The nanobody covered a patch of its target made up of one face of a helix, the loop after it and an adjoining strand. The target was an AraC family transcriptional regulator from Caballeronia insecticola, and the sequence used may represent only one domain.

Target sequence: MASFTTFTQRPSINDMRLSIFALDGVFDTGLTALLDTFATANELAALQGFDAAPVEVNLVGVRRRVRTALGFSAMVEPLSAVRQPDWVVVPARHAN

Starting nanobody: QVQLQESGGGLVQAGGSLRLSCAASGSTDNIFIRGWYRQAPGKEREFVAAILSSGTTNYADSVKGRFTISRDNAKNTVYLQMNSLKPEDTAVYYCAVYKYGGGLKSYWGQGTQVTVSS

Here is the predicted structure of the unmutated complex.
């Protein structure tokens, strides 16, 4: 959706905030791959001594919990509880 | 929901040593990185040192061999031993932790001043 074709105002690495907006029925692999990818990236940034805080990633949703496609539940935050993100990702979900 | 309290800053002459401490309280489970950053007046905040939950450490090139990060998990405390201090180490030192849960969250202390006089 919000493609990277226009990165003319790329956020500073010091202030990058990402929200993952998870809706009920979200595919488990998509959600967990995003989380693991950014967790790994943050660990590598710390190991390589980047002069910036790791990327802040917020798992957000409509209610306090999201039910995944395979039936797991995860705690999420309402959009009002997080600072304005630089990027929002909406992982694919099972459309019923 | 992690609170961080730095201590141990102060005034020291060049060549001297200081040990900074950062005590974490609150929901301290699932912290995967503990680190130190510093900011000198008029400059960008810069990375100093980090220790991962695995025990792996990393340091900025400017402090390698002089600074040592360590932790005491029983006290939820991370330390920065700063030896052979130089005037260019003068800065506010911030403790930061990065925690899993509801995403990847960061928590920061209010900072402790370190001043190295020549």
């Amino acid at each position: 959706m919000a493609s990277f074709t226009t990165f003319t105002q790329r956020p500073s690495i010091n202030d990058m905030r990402l929200s993952i907006f998870a809706l009920d029925g979200v595919f488990d692999t998509g959600l967990t791959a995003l989380l693991d990818t950014f967790a790994t990236a943050n660990e590598l940034a710390a190991l390589q001594g980047f002069d910036a805080a790791p990327v802040e990633v917020n798992l957000v949703g409509v209610r306090r919990r999201v039910r995944t496609a395979l039936g797991f539940s995860a705690m999420v935050e309402p959009l009002s509880a997080v600072r304005q993100p630089d990027w929002v990702v909406v992982p694919a979900r099972h459309a019923n | 929901q992690v609170q961080l309290q730095e201590s141990g800053g102060g005034l020291v002459q060049a060549g001297g040593s200081l040990r900074l401490s950062c005590a974490a309280s609150g929901s301290t489970d699932n912290i995967f990185i503990r680190g130190w950053y510093r900011q000198a007046p008029g400059k960008e905040r810069e990375f100093v040192a980090a220790i991962l939950s695995s025990g792996t450490t990393n340091y900025a090139d400017s402090v390698k061999g002089r600074f040592t990060i360590s932790r005491d998990n029983a006290k939820n405390t991370v330390y920065l031993q700063m030896n052979s201090l130089k005037p260019e180490d003068t800065a506010v030192y911030y403790c930061a932790v990065y925690k899993y849960g509801g995403g990847l969250k960061s928590y920061w202390g209010q900072g402790t001043q370190v001043t190295v006089s020549s």

All structures and outcomes were computed, so statements about binding describe how good an interface looked in prediction, without support from experiment. Residues were numbered sequentially along each chain, not by an antibody scheme.

In the starting model, the binder's CDR1 and CDR2 rested on the target helix at Glu43, Ala46 and Leu47. CDR3 touched the same helix and ran alongside the strand, forming backbone hydrogen bonds with target Val57 and Leu59. Each trial made one change to the incumbent, the best binder so far, and the change was carried forward only if it came out ahead.

Trial 1 put alanine in place of Ser106, a CDR3 residue that only grazed target Glu56. The prediction was about level, and serine stayed. Alanine made the same marginal contact, suggesting that the hydroxyl contributed little in this design.

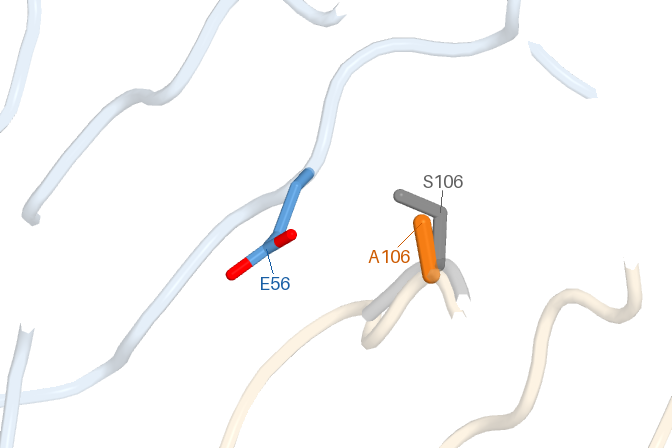
Alanine (orange) in place of binder Ser106 (gray) beside target Glu56 (blue), with the old binder laid onto the new pose. In every panel, a dashed line is a polar contact in that particular model; a bond that most other predictions lack is treated as absent in the text.

In trial 2, leucine stood in place of Tyr98, whose ring lay against Pro54 in the target loop. This CDR3 variant came out behind in the prediction. It could not be placed reliably on the target, but the shorter, branched side chain may have been a poor substitute for a ring resting on proline.

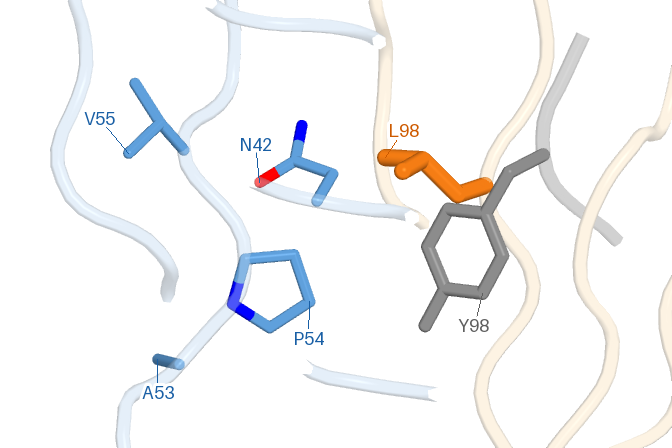
Leucine in place of binder Tyr98, with target Asn42, Ala53, Pro54 and Val55.

Trial 3 tested valine in place of Ile33, a CDR1 residue in contact with target Ala46. Neither a gain nor a loss was predicted, so isoleucine remained. Valine touched target Ala46 and Phe50, while binder Phe47 gained contact with target Phe50 and binder Leu52 with target Ala46. These adjustments may have offset the missing methyl group.

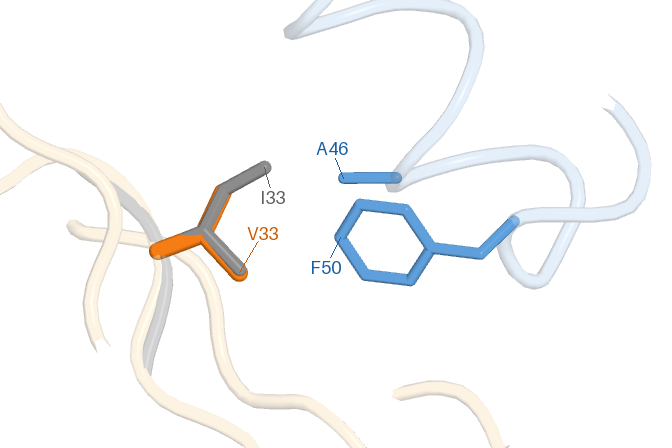
Valine in place of binder Ile33 near target Ala46 and Phe50, with the old binder laid onto the new pose.

Trial 4 returned to the contact with target Pro54, using aspartate in place of Tyr98. The result was a predicted loss. No dependable pose emerged, though a short, charged side chain was probably ill suited to covering a nonpolar proline ring.

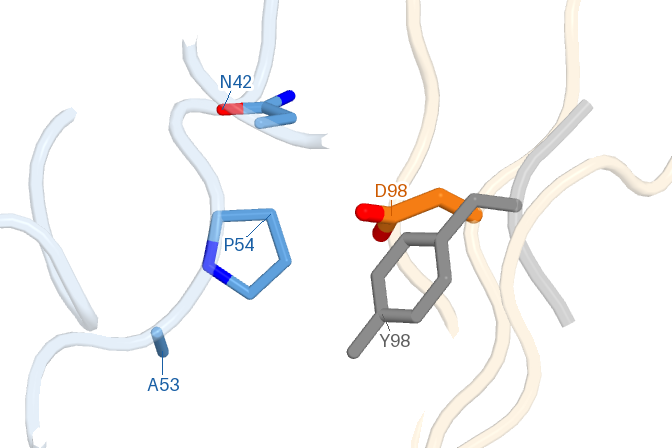
Aspartate in place of binder Tyr98, with target Asn42, Ala53 and Pro54.

Trial 5 placed methionine in place of Tyr98, again opposite target Pro54. It came out ahead in the prediction and became the incumbent. Methionine kept the proline contact and also reached Asn42 on the target helix. Elsewhere, binder Ile33 now met target Asn42, and binder Trp108 met target Ile13. A flexible, unbranched, nonpolar chain seemed to fit between helix and loop better than tyrosine, leucine or aspartate had.

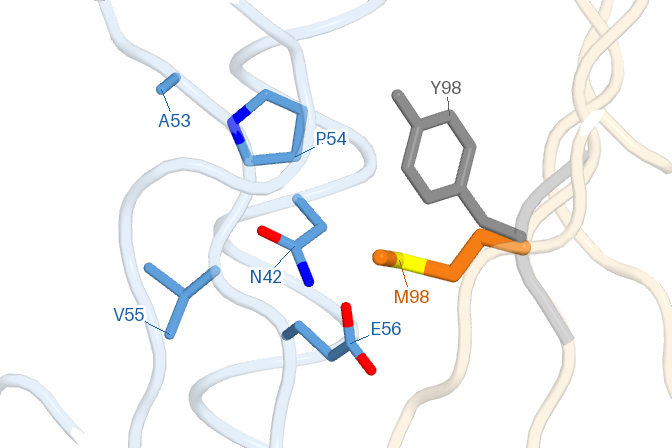
Methionine in place of binder Tyr98, with target Asn42, Pro54 and neighboring residues.

Trial 6 introduced histidine in place of Gly103, where CDR3 passed lightly over target Leu35, Val57 and Leu59. A large predicted loss followed, and the binder's position became uncertain. In this incumbent, the loop may have lacked room for a ring or relied on glycine's backbone freedom.

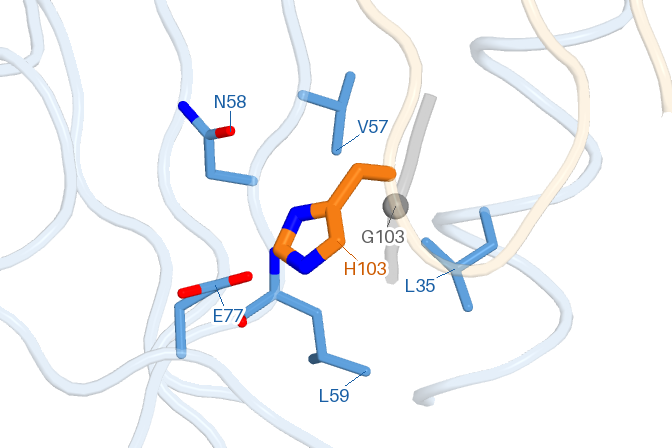
Histidine in place of binder Gly103, with target Leu35, Val57, Asn58, Leu59 and Glu77.

The change in trial 7 was glutamate in place of Tyr100, a CDR3 residue then resting on target Ala39. The variant fell far behind in the prediction and had no trustworthy pose. A plausible reason was that it removed an aromatic surface and brought negative charge to a helix face already carrying target Asp36 and Glu43.

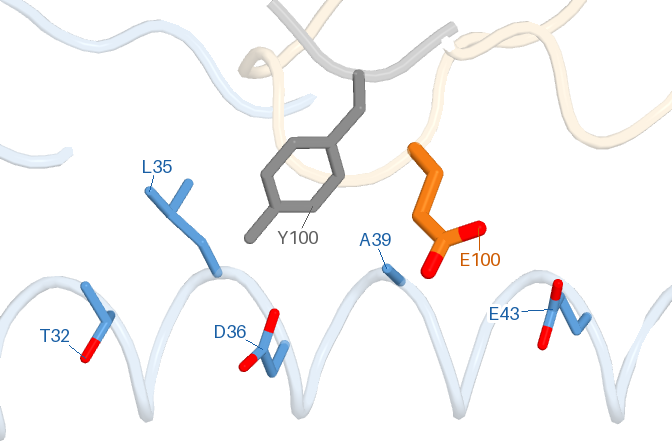
Glutamate in place of binder Tyr100, laid onto the earlier design's pose near target Asp36, Ala39 and Glu43.

Trial 8 put aspartate in place of the binder's Asn58, which lay in CDR2, touched target Leu47 and hydrogen-bonded to the backbone of target Ala46. The predicted loss was large, and no new contacts could be assigned with confidence. Aspartate has nearly the shape of asparagine but lacks its hydrogen-bond donor. It probably faced the carbonyl oxygens at the end of the helix with a charge they could not satisfy.

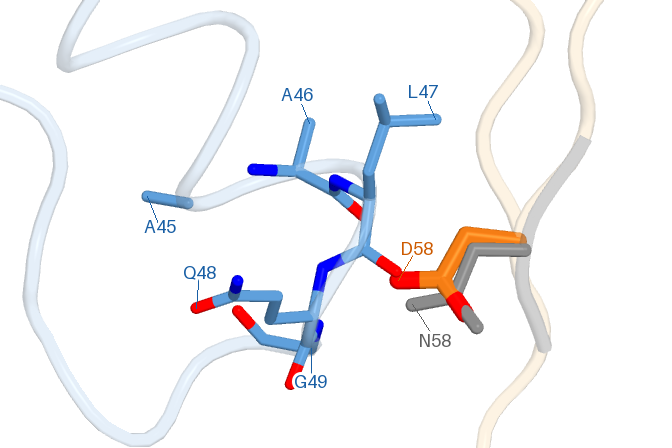
Aspartate in place of binder Asn58, laid onto the earlier design's pose near target Ala46, Leu47 and Gln48.

Trial 9 examined threonine in place of Lys105, the CDR3 residue that formed a hydrogen bond with target Asn58 and a salt bridge with target Glu77. This design came out far behind in the prediction. Its binding geometry was unresolved, but a short, neutral threonine could not have kept the salt bridge and may not have reached either partner.

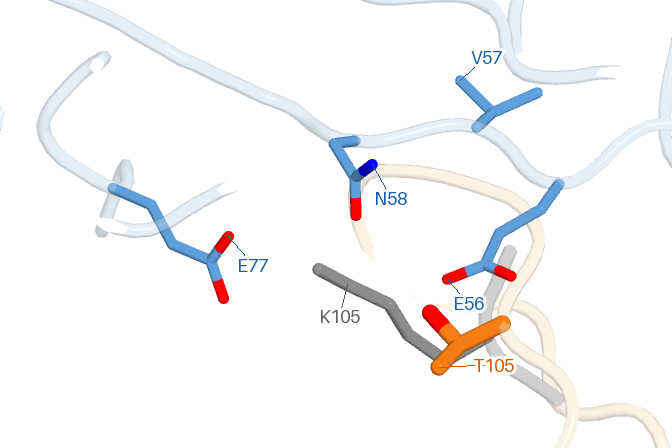
Threonine in place of binder Lys105, laid onto the earlier design's pose near target Glu56, Asn58 and Glu77.

In trial 10, glutamate went in place of Gly103, which skimmed target Leu35, Val57 and Leu59. The prediction showed a large loss, with no settled arrangement of the two proteins. As with histidine, crowding or reduced backbone freedom could have been responsible, perhaps compounded by a negative charge near target Glu77.

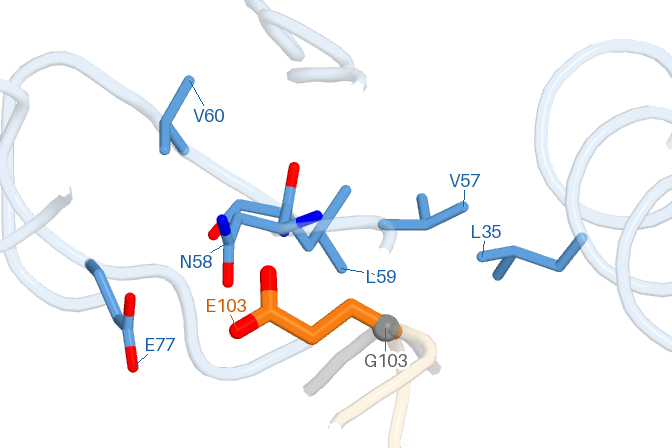
Glutamate in place of binder Gly103, laid onto the earlier design's pose near target Leu35, Val57, Leu59 and Glu77.

Trial 11 used phenylalanine in place of Ile33, which by then sat against target Asn42, Glu43 and Ala46. The change brought a predicted loss. Phenylalanine retained only the Ala46 contact, although binder Tyr100 regained a hydrogen bond to target Glu43 seen in the starting model. The rigid ring apparently fitted the helix face less closely than isoleucine.

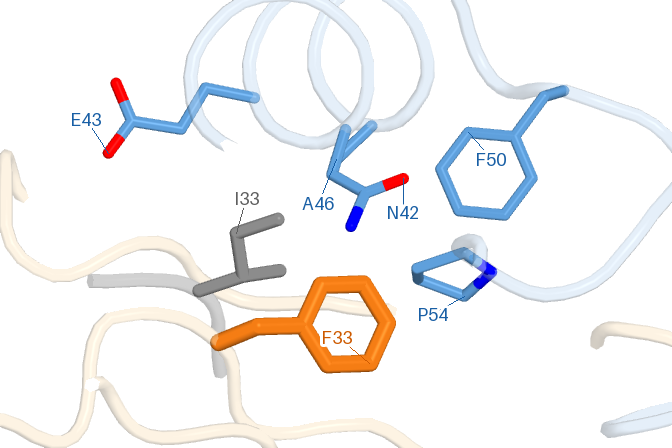
Phenylalanine in place of binder Ile33, with target Asn42, Glu43, Ala46 and Phe50.

Trial 12 probed the same helix contacts with alanine in place of Ile33. It came out behind in the prediction and gave no reliable picture of the interface. A lone methyl group was probably too small to span target Asn42, Glu43 and Ala46.

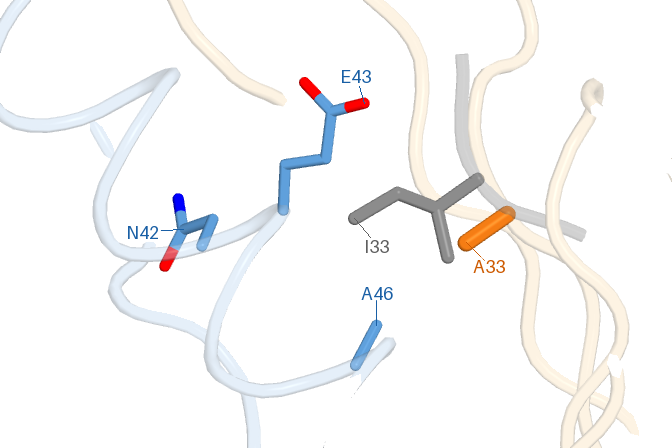
Alanine in place of binder Ile33, with target Asn42, Glu43 and Ala46.

Trial 13 set proline in place of Leu104. This CDR3 leucine nestled against target Phe38, Ala39 and Val57, and its backbone hydrogen-bonded to that of Val57. A large loss was predicted, and the pose was left in doubt. Proline has no backbone NH and restricts the chain, so it likely disturbed the pairing with the target strand while also filling less space.

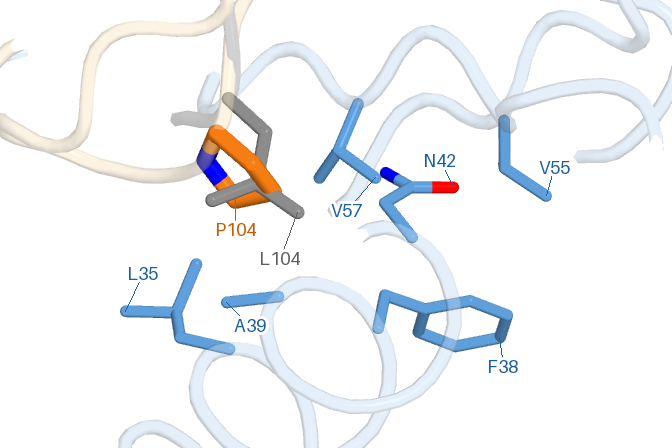
Proline in place of binder Leu104, with target Phe38, Ala39, Val57 and neighboring residues.

Trial 14 tried isoleucine in place of Leu104, in the same site among target Phe38, Ala39 and Val57. A predicted gain made this the new incumbent. Isoleucine preserved those contacts and the backbone hydrogen bond and added target Leu35, while binder Lys105 settled against target Asn58. Branching at the beta carbon favors an extended backbone, which may have suited the strand pairing while keeping the site filled.

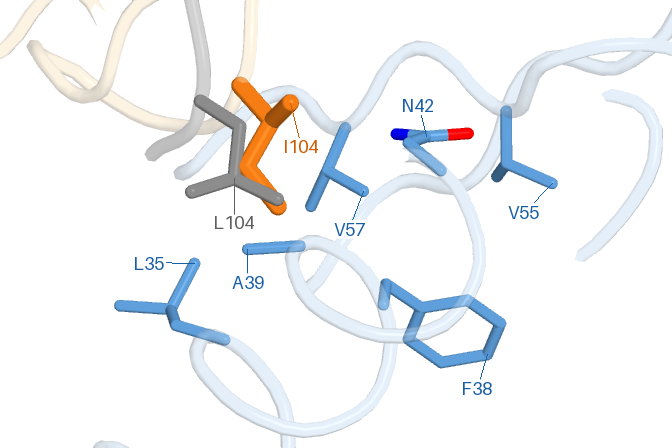
Isoleucine in place of binder Leu104, with target Leu35, Phe38, Ala39 and Val57.

Trial 15 repeated valine in place of Ile33, now in a binder carrying Met98 and Ile104, where Ile33 touched target Asn42, Glu43 and Ala46. It came out far behind in the prediction. Valine again met target Ala46 and Phe50, but this time gave up Asn42 and Glu43. Binder Tyr100 also lost a hydrogen bond to target Asp36, and binder Lys105 its packing against target Asn58. A change that had been neutral in trial 3 had become costly, perhaps because isoleucine now did more at the interface.

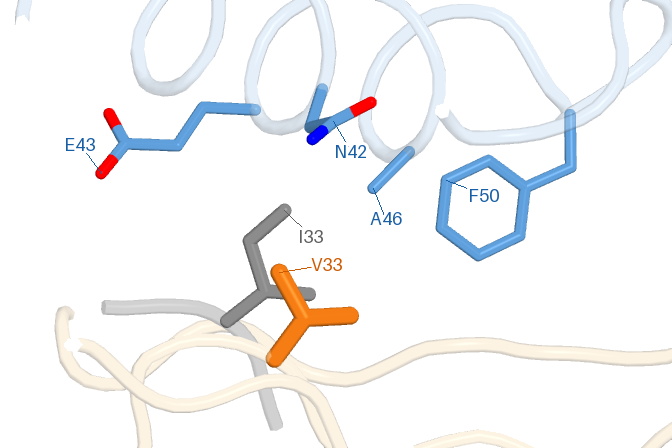
Valine in place of binder Ile33, with target Asn42, Glu43, Ala46 and Phe50.

In trial 16, proline stood in place of Leu52, a CDR2 residue lying across target Glu43 and Leu47. The outcome was a large predicted loss, without a well-defined complex. Proline may have both removed the leucine's packing and distorted the start of CDR2.

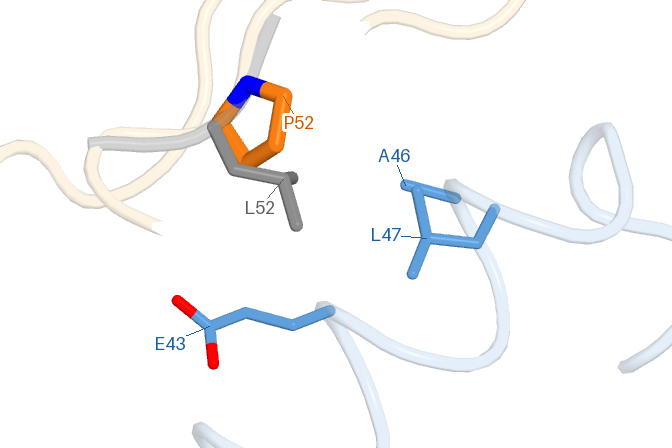
Proline in place of binder Leu52, laid onto the earlier design's pose near target Glu43, Ala46 and Leu47.

Trial 17 put tryptophan in place of Gly102, a CDR3 residue joined to target Leu59 by a hydrogen bond between backbones. The variant came out ahead in the prediction and replaced the incumbent. That bond was no longer seen, but tryptophan lay against target Leu31, Leu35, Leu59 and Ala74. Covering this hydrophobic patch, which glycine could not do, was the likely source of the gain. Binder Tyr100 also gained packing on target Asp36 and a hydrogen bond to its backbone, and binder Phe32 reached target Asn42. In exchange, binder Ile104 and Lys105 lost their packing on target Leu35 and Asn58, respectively.

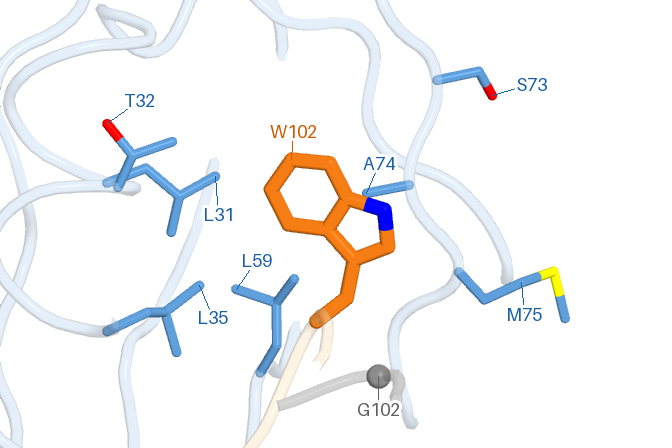
Tryptophan in place of binder Gly102 near target Leu31, Leu35, Leu59 and Ala74, with the old binder laid onto the new pose.

Trial 18 tested histidine in place of Lys105, which still held its hydrogen bond to target Asn58 and salt bridge to target Glu77. The two designs were roughly even in the prediction, and lysine was retained. Histidine lost both polar interactions but leaned on target Asn58. The salt bridge thus appeared dispensable in this incumbent, possibly because the ring offered packing that threonine had not in an earlier one.

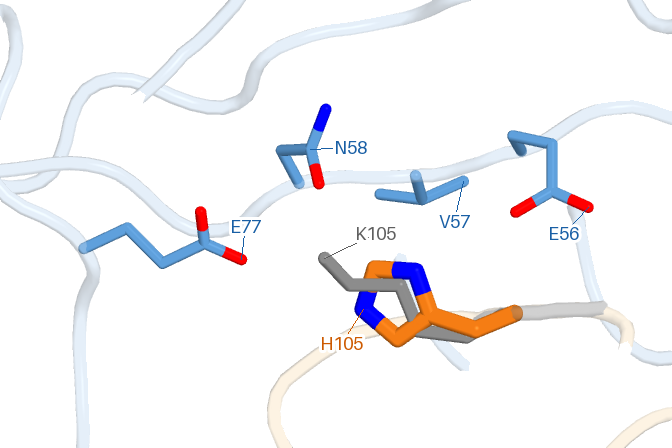
Histidine in place of binder Lys105, with target Glu56, Val57, Asn58 and Glu77.

Trial 19 revisited histidine in place of Gly103, which now lay between binder Trp102 and Ile104 and brushed target Leu35 and Val57. The prediction was essentially unchanged, so glycine stayed. Histidine packed against target Asn58 and Leu59 and hydrogen-bonded to the target backbone at Leu59 and Met75, and binder Ile104 recovered its contact with target Leu35. However, binder Tyr100 lost its bond to the backbone of target Asp36, and binder Lys105 its bond to target Asn58, so the effects may have cancelled. The contrast with trial 6 suggested that the altered neighbors helped the loop accommodate histidine, though neither could be singled out.

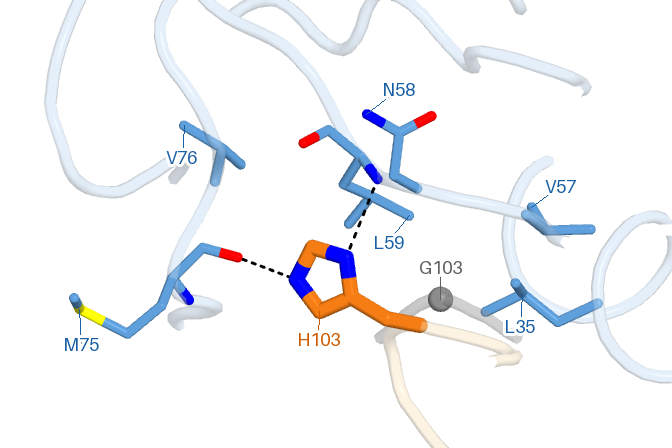
Histidine in place of binder Gly103, with target Leu35, Val57, Asn58, Leu59 and Met75.

The best design overall was that of trial 17, with methionine in place of Tyr98, tryptophan in place of Gly102 and isoleucine in place of Leu104, all in CDR3. It came out far ahead of the starting nanobody in the prediction, and its interface was modelled with confidence.

Final nanobody: QVQLQESGGGLVQAGGSLRLSCAASGSTDNIFIRGWYRQAPGKEREFVAAILSSGTTNYADSVKGRFTISRDNAKNTVYLQMNSLKPEDTAVYYCAVMKYGWGIKSYWGQGTQVTVSS

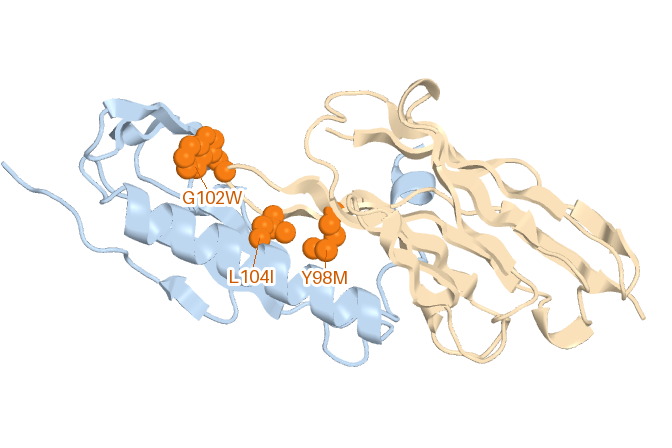
The whole final complex, with the target in pale blue, the binder in pale orange and the changed side chains Met98, Trp102 and Ile104 as orange spheres.

Taken together, the predictions favored a CDR3 that paired with the target strand and filled the nonpolar surfaces beside it. That meant flexible methionine at binder position 98 between target Asn42 and Pro54, a large aromatic at 102 over target Leu31, Leu35, Leu59 and Ala74, and isoleucine at 104 with its backbone bonded to target Val57. Along the helix, they favored keeping binder Ile33, Leu52 and Tyr100 for packing, and binder Asn58 as a hydrogen-bond donor to the target backbone. Binder position 105 accepted lysine or histidine against target Asn58, while glycine was the safest choice at 103.

The predictions disfavored acidic residues at binder positions 58, 98, 100 and 103, proline at 52 and 104, leucine at 98, threonine at 105, and side chains larger or smaller than isoleucine at 33 as the design matured. Valine at 33 and histidine at 103 were each tolerated in one incumbent and heavily penalized in another, so these preferences depended on the rest of the interface.